# Tuning a nanobody against a bacterial cupin domain

The target is a bacterial cupin type-2 domain-containing protein, and the binder is a 118-residue nanobody. Every structure and every change in binding described here is computed, not measured.

Target sequence: MILDFNKMPTLKWANFRGGEKDTVVRMYKDTDNRIMFMKLEPGASIGYHRHEDCSEIMYILQGVASAVYDGVEEELQAGMCGYCPKGHSHGMANKGEEDLVFFSVVSEHGAPGGAQEERSRVQNADENKKKKGDTL

Starting nanobody: QVQLVETGGGLVQPGGSLKLSCAASGSVEDIYLYGWYRQAPGKQRELVATMDISDQTYSEDSVKGRFTISRDNAKNTVYLQMNSLKPEDTAVYYCNAENANDPDEYYWGQGTQVTVSS

Residues are numbered sequentially along each chain, without an antibody numbering scheme. In CDR1, Y32 lies against target L11 and M27. In CDR2, I53 meets target P9, and Y58 covers target Y28 and D30. In CDR3, P103 rests on target W13 and F16, while E98 and D104 form salt bridges with target K29 and R17. Framework E60 hydrogen-bonds to target T31. This design is the first lead, and all mutations are in the binder.

## The CDRs and the target's N-terminal region

Trial 1 makes I53→V, shortening the CDR2 side chain that touches target P9. In the prediction, the change seems to do nothing, so the lead stays. The binder shifts and valine still reaches P9, suggesting that isoleucine's extra carbon adds little.

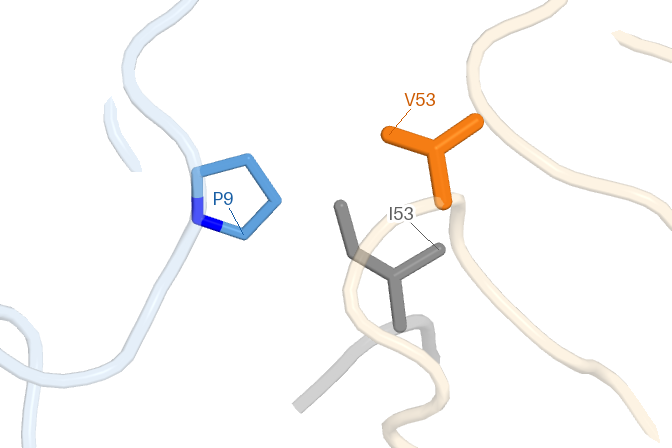
I53→V beside target P9, with the old side chain gray, the new one orange and the target's residues blue. The close-ups each come from a single predicted structure, whose polar contacts are dashed; the discussion ignores those that don't recur across predictions.

Trial 2 makes E98→D/P103→I, altering the partners of target K29 and of target W13 and F16. For this binder, the predicted association is disfavored relative to the current lead. No reliable pose emerges. Aspartate may be too short for the salt bridge, or CDR3 may miss proline's rigidity.

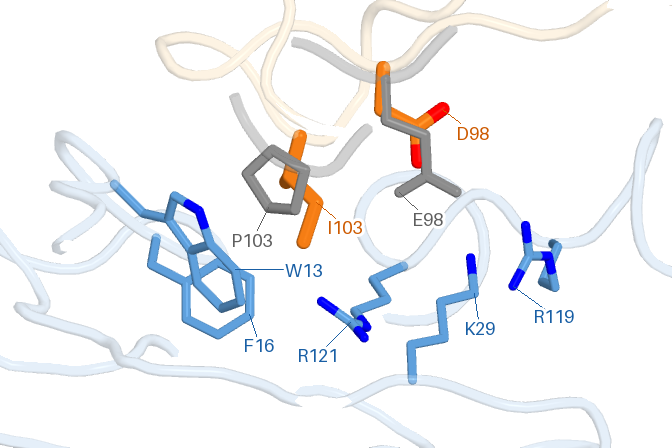
E98→D/P103→I laid onto the earlier pose, near target W13, F16 and K29.

Trial 3 makes L33→F/I53→L/P103→T. L33 in CDR1 has no stable partner, I53 touches target P9, and P103 meets target W13 and F16. With these mutations, predicted affinity falls. The binder's placement is uncertain, and although proline is again replaced, any of the three could be responsible.

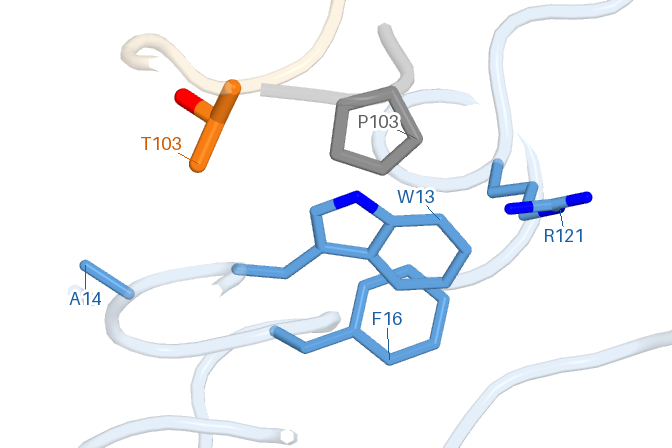
P103→T laid onto the earlier pose, near target W13, A14 and F16.

Trial 4 makes Y32→T, replacing the ring that lies on target L11 and M27. Set against the current lead, the variant's modelled binding is inferior. It finds no dependable pose, probably because threonine is too small to cover these two hydrophobic side chains.

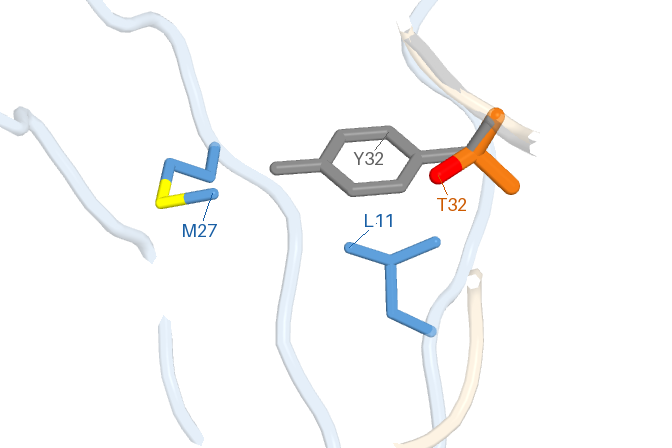
Y32→T laid onto the earlier pose, with target L11 and M27.

Trial 5 makes S54→M/Y58→W/A100→M. S54 grazes target K7 and P9, Y58 covers target Y28 and D30, and A100 brushes target L11, K12 and W13. Carrying these, the binder forms a weaker predicted interaction than the current lead. The pose is unresolved. All three side chains grow, so crowding is plausible.

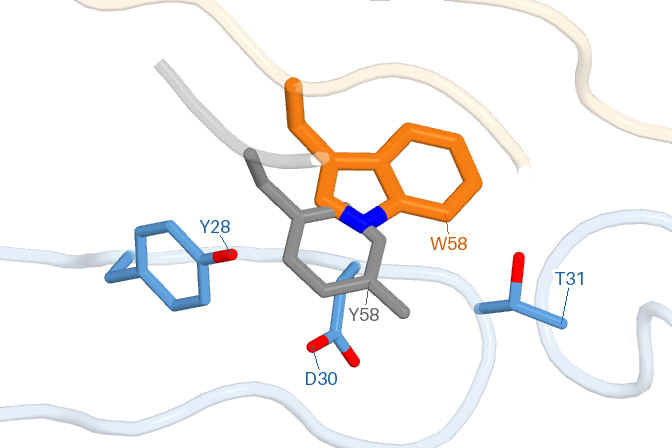
Y58→W beside target Y28, D30 and T31.

Trial 6 makes Y32→F/Q56→L, changing the ring on target L11 and M27 and a CDR2 glutamine that skims target K7 and M8. The predicted consequence is strengthened binding, and this becomes the current lead. F32 keeps both partners, L56 settles against target M8, and the binder shifts so that framework Y37 hydrogen-bonds to target K29. Both mutations put less polar groups on hydrophobic surface, and either may account for the gain.

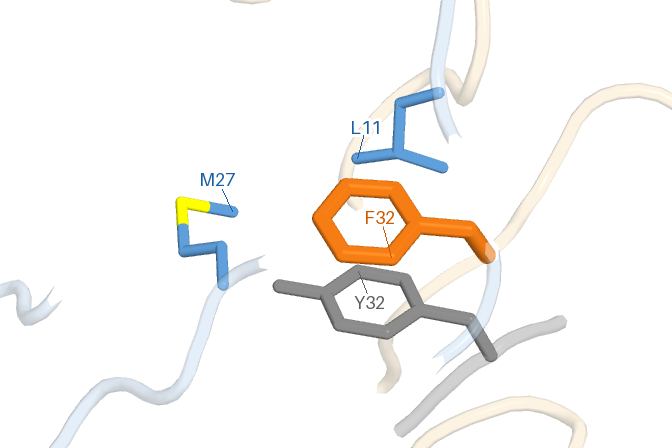
Y32→F beside target L11 and M27.

## CDR3 and its surroundings

Trial 7 makes N99→S/E105→I/Y106→H. N99 has no stable partner, E105 grazes target K130 and K131, and Y106 leans on target Q116 and S120, all in the C-terminal tail. The change seems to help predicted binding, and all three are carried forward. None of the new residues holds a lasting contact. As the binder moves, L33 gains target K29, while Q44, D52 and L56 leave target A111, P9 and M8, respectively. These contacts do not readily explain the improvement.

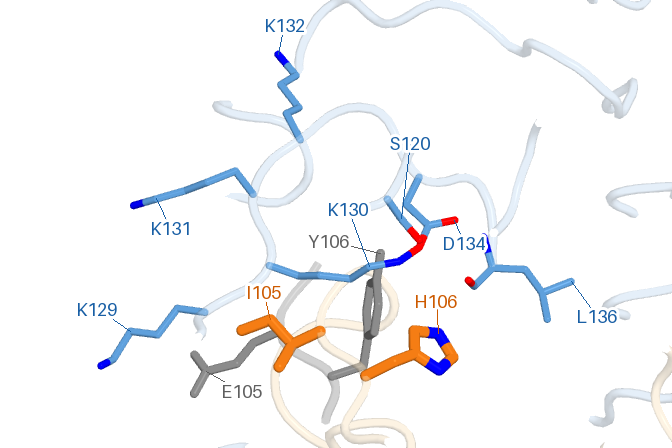
E105→I/Y106→H with target tail residues including S120, K130 and K131.

Trial 8 makes F32→Y/N101→T, restoring the hydroxyl on the ring over target L11 and M27 and replacing an asparagine that brushes target K12, W13 and A14. The modelled association is less favorable than the current lead's. Both positions keep their partners, but the pose moves. D52 regains target P9, while L33 loses target K29, L56 loses target Y28, and E98 loses a salt bridge it now makes with target R34. This fits a preference for phenylalanine at 32, though N101→T may contribute.

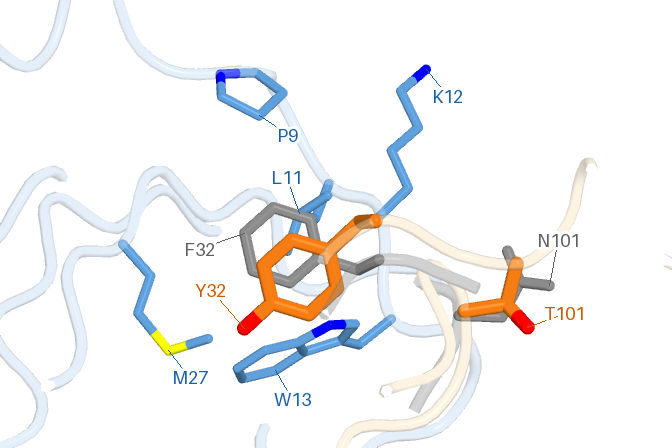
F32→Y/N101→T near target L11, K12, W13 and M27.

Trial 9 makes I105→L/Y107→F. I105 has no regular partner, and Y107 touches target A125. So modified, the binder's computed affinity drops, and the lead stays. In a shifted pose, L105 reaches target K130 and F107 meets target N128. These polar tail residues may offer hydrophobic side chains little reward.

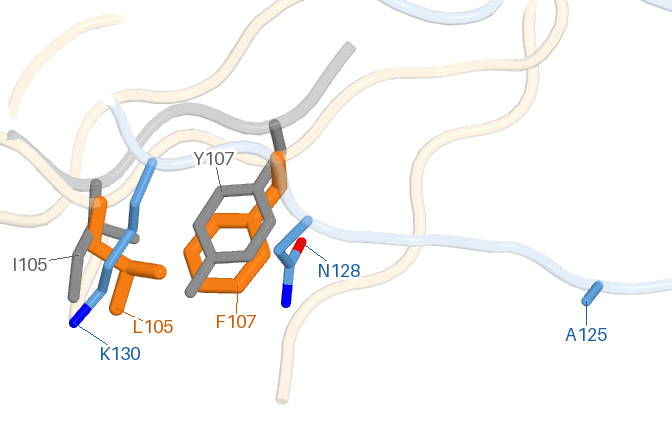
I105→L/Y107→F with target A125, N128 and K130.

## CDR2 and the target's M27–K29 strand

Trial 10 makes S54→L/L56→M, at residues resting on target P9 and Y28, respectively. Compared with the current lead, the variant's predicted binding is far inferior. No trustworthy pose results. As in trial 5, a larger residue at 54 may not fit, although neither trial tests that alone.

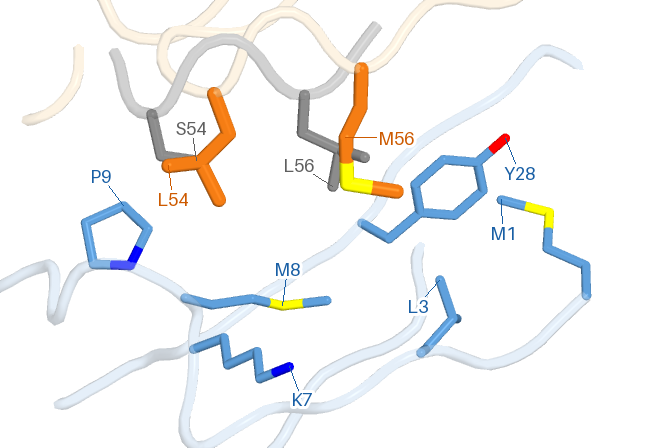
S54→L/L56→M near target M8, P9 and Y28.

Trial 11 makes D52→Q/Y58→G. D52 has no lasting contact, while Y58 covers target Y28, D30 and T31 and hydrogen-bonds to T31. Carrying both, the binder forms a much stronger predicted interaction and becomes the current lead.

Q52 hydrogen-bonds to the backbone of target M27 and K29 and lies against Y28, whereas G58 only grazes Y28 and D30. In the new pose, binder T50 bonds to the K29 backbone and touches D30, and the backbone of binder T57 bonds to Y28. S54 leaves target P9. Removing the ring probably lets CDR2 approach the strand, where glutamine's longer reach and its amide, both donor and acceptor, suit the backbone. The two contributions cannot be separated.

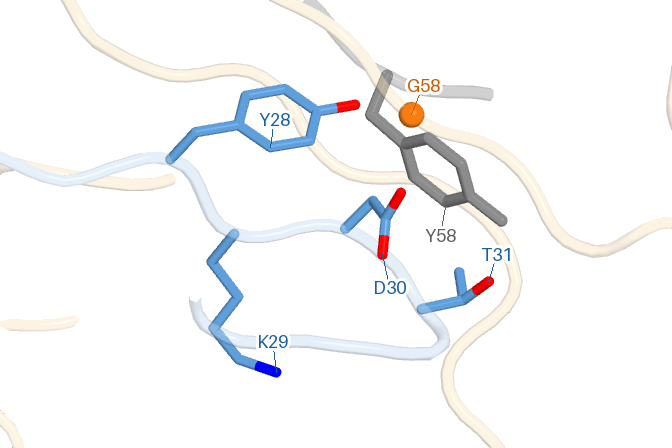
Y58→G beside target Y28, K29, D30 and T31.

## The W13–F16 patch and the P9 loop

Trial 12 makes P103→R, where proline contacts target W13, F16 and L136. The predicted consequence is greatly weakened binding. The variant has no well-defined pose. A compact, rigid ring likely suits this aromatic patch better than a long, charged chain close to target R17, which fits the isoleucine and threonine variants too.

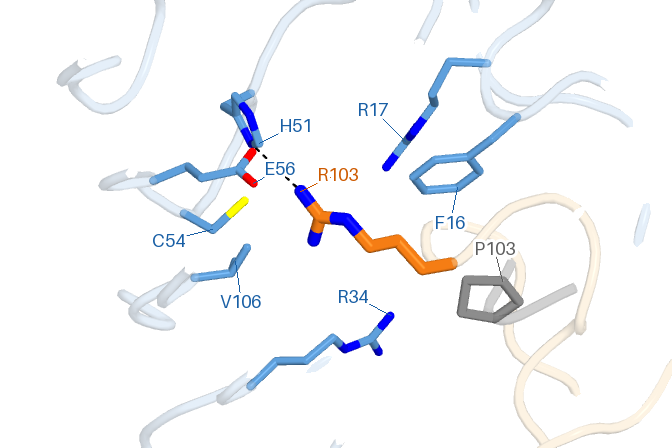
P103→R with target residues including F16, R17 and R34.

Trial 13 makes I53→S, at the residue touching target P9. The change seems to improve modelled binding, and it is kept. S53 has no consistent partner, and the shifted binder loses T50's hydrogen bond to target K29, so the contacts do not explain the gain. Together with trial 1, it suggests that a large hydrophobic residue is unnecessary here.

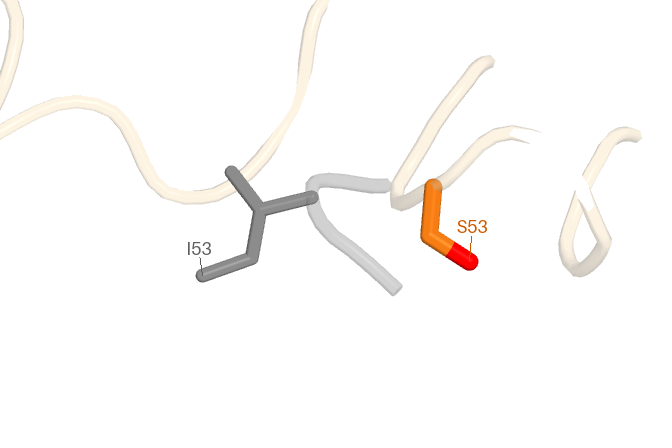
I53→S with the old binder laid onto the new pose, and no target residue near enough to draw.

## Around target Y28

Trial 14 makes L33→I/L56→N/G58→Y. L33 rests on target K29, L56 rests on target Y28, and G58 skims Y28 and D30. The predicted association is strongly disfavored relative to the current lead. I33 and N56 keep their partners, Y58 meets target T31, and E98 gains a salt bridge with target K29. However, T50 leaves D30, Q52 no longer lies against Y28, and T57 loses its backbone bond. The restored ring plausibly pushes CDR2 off the strand, though the other mutations may share responsibility.

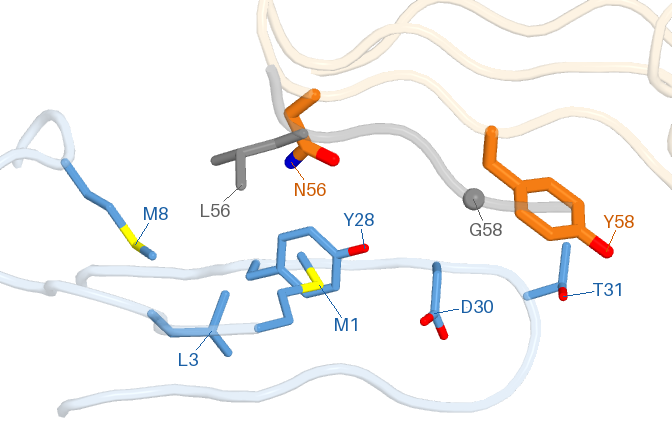
L56→N/G58→Y near target M8, Y28, D30 and T31.

Trial 15 makes L56→F, enlarging the side chain on target Y28. Predicted affinity holds about steady, and the lead stays. F56 adds target M1, L3 and M8, but the binder shifts and T57 loses its backbone bond to Y28. The gain and loss may cancel.

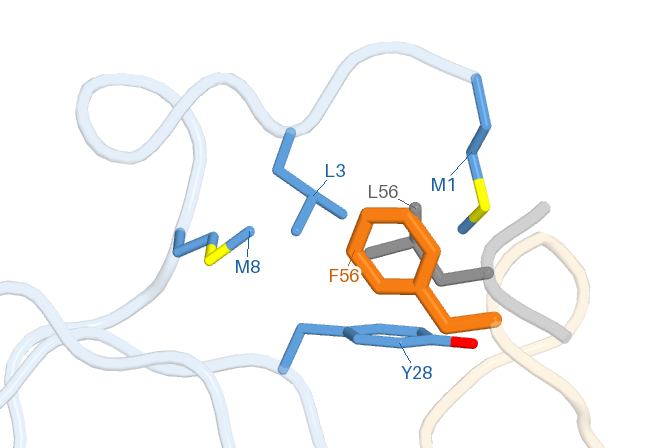
L56→F with target M1, L3, M8 and Y28.

## What this target wants

The best design comes from trial 13 and carries Y32→F/D52→Q/I53→S/Q56→L/Y58→G/N99→S/E105→I/Y106→H. It is predicted to bind far better than the starting nanobody, with a confidently modelled interface.

Final nanobody: QVQLVETGGGLVQPGGSLKLSCAASGSVEDIFLYGWYRQAPGKQRELVATMQSSDLTGSEDSVKGRFTISRDNAKNTVYLQMNSLKPEDTAVYYCNAESANDPDIHYWGQGTQVTVSS

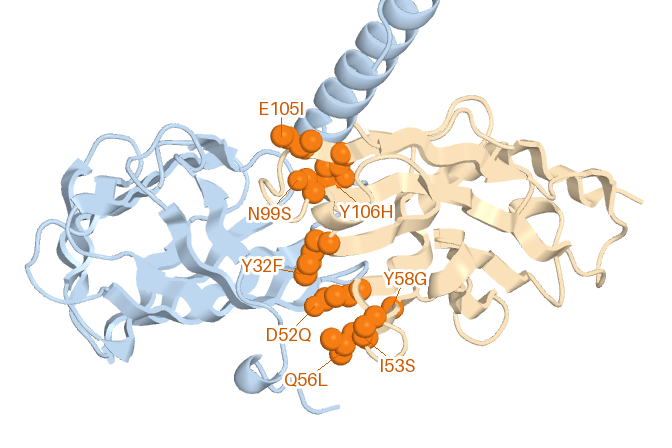
The final complex, with the target pale blue, the binder pale orange and side chains that differ from the start as orange spheres.

The predictions favor a CDR2 that sits close to the target's M27–K29 strand. Glutamine at 52 and the backbone of T57 supply hydrogen bonds, leucine or phenylalanine at 56 covers target Y28, and glycine at 58 appears to make room. Serine is preferred to isoleucine at 53.

In CDR1, they favor an aromatic ring at 32, probably phenylalanine, over target L11 and M27, with L33 against target K29. In CDR3, they favor proline at 103 on target W13 and F16. Nearby, the A100 backbone bonds to target W13, and acidic E98 and D104 pair with target R34 and R17.

The predictions argue against shrinking residue 32 or replacing P103. Less certainly, since these mutations came in groups, they disfavor bulk at 54 and 58. Extra contacts with the target's tail or P9 loop bring no evident predicted benefit.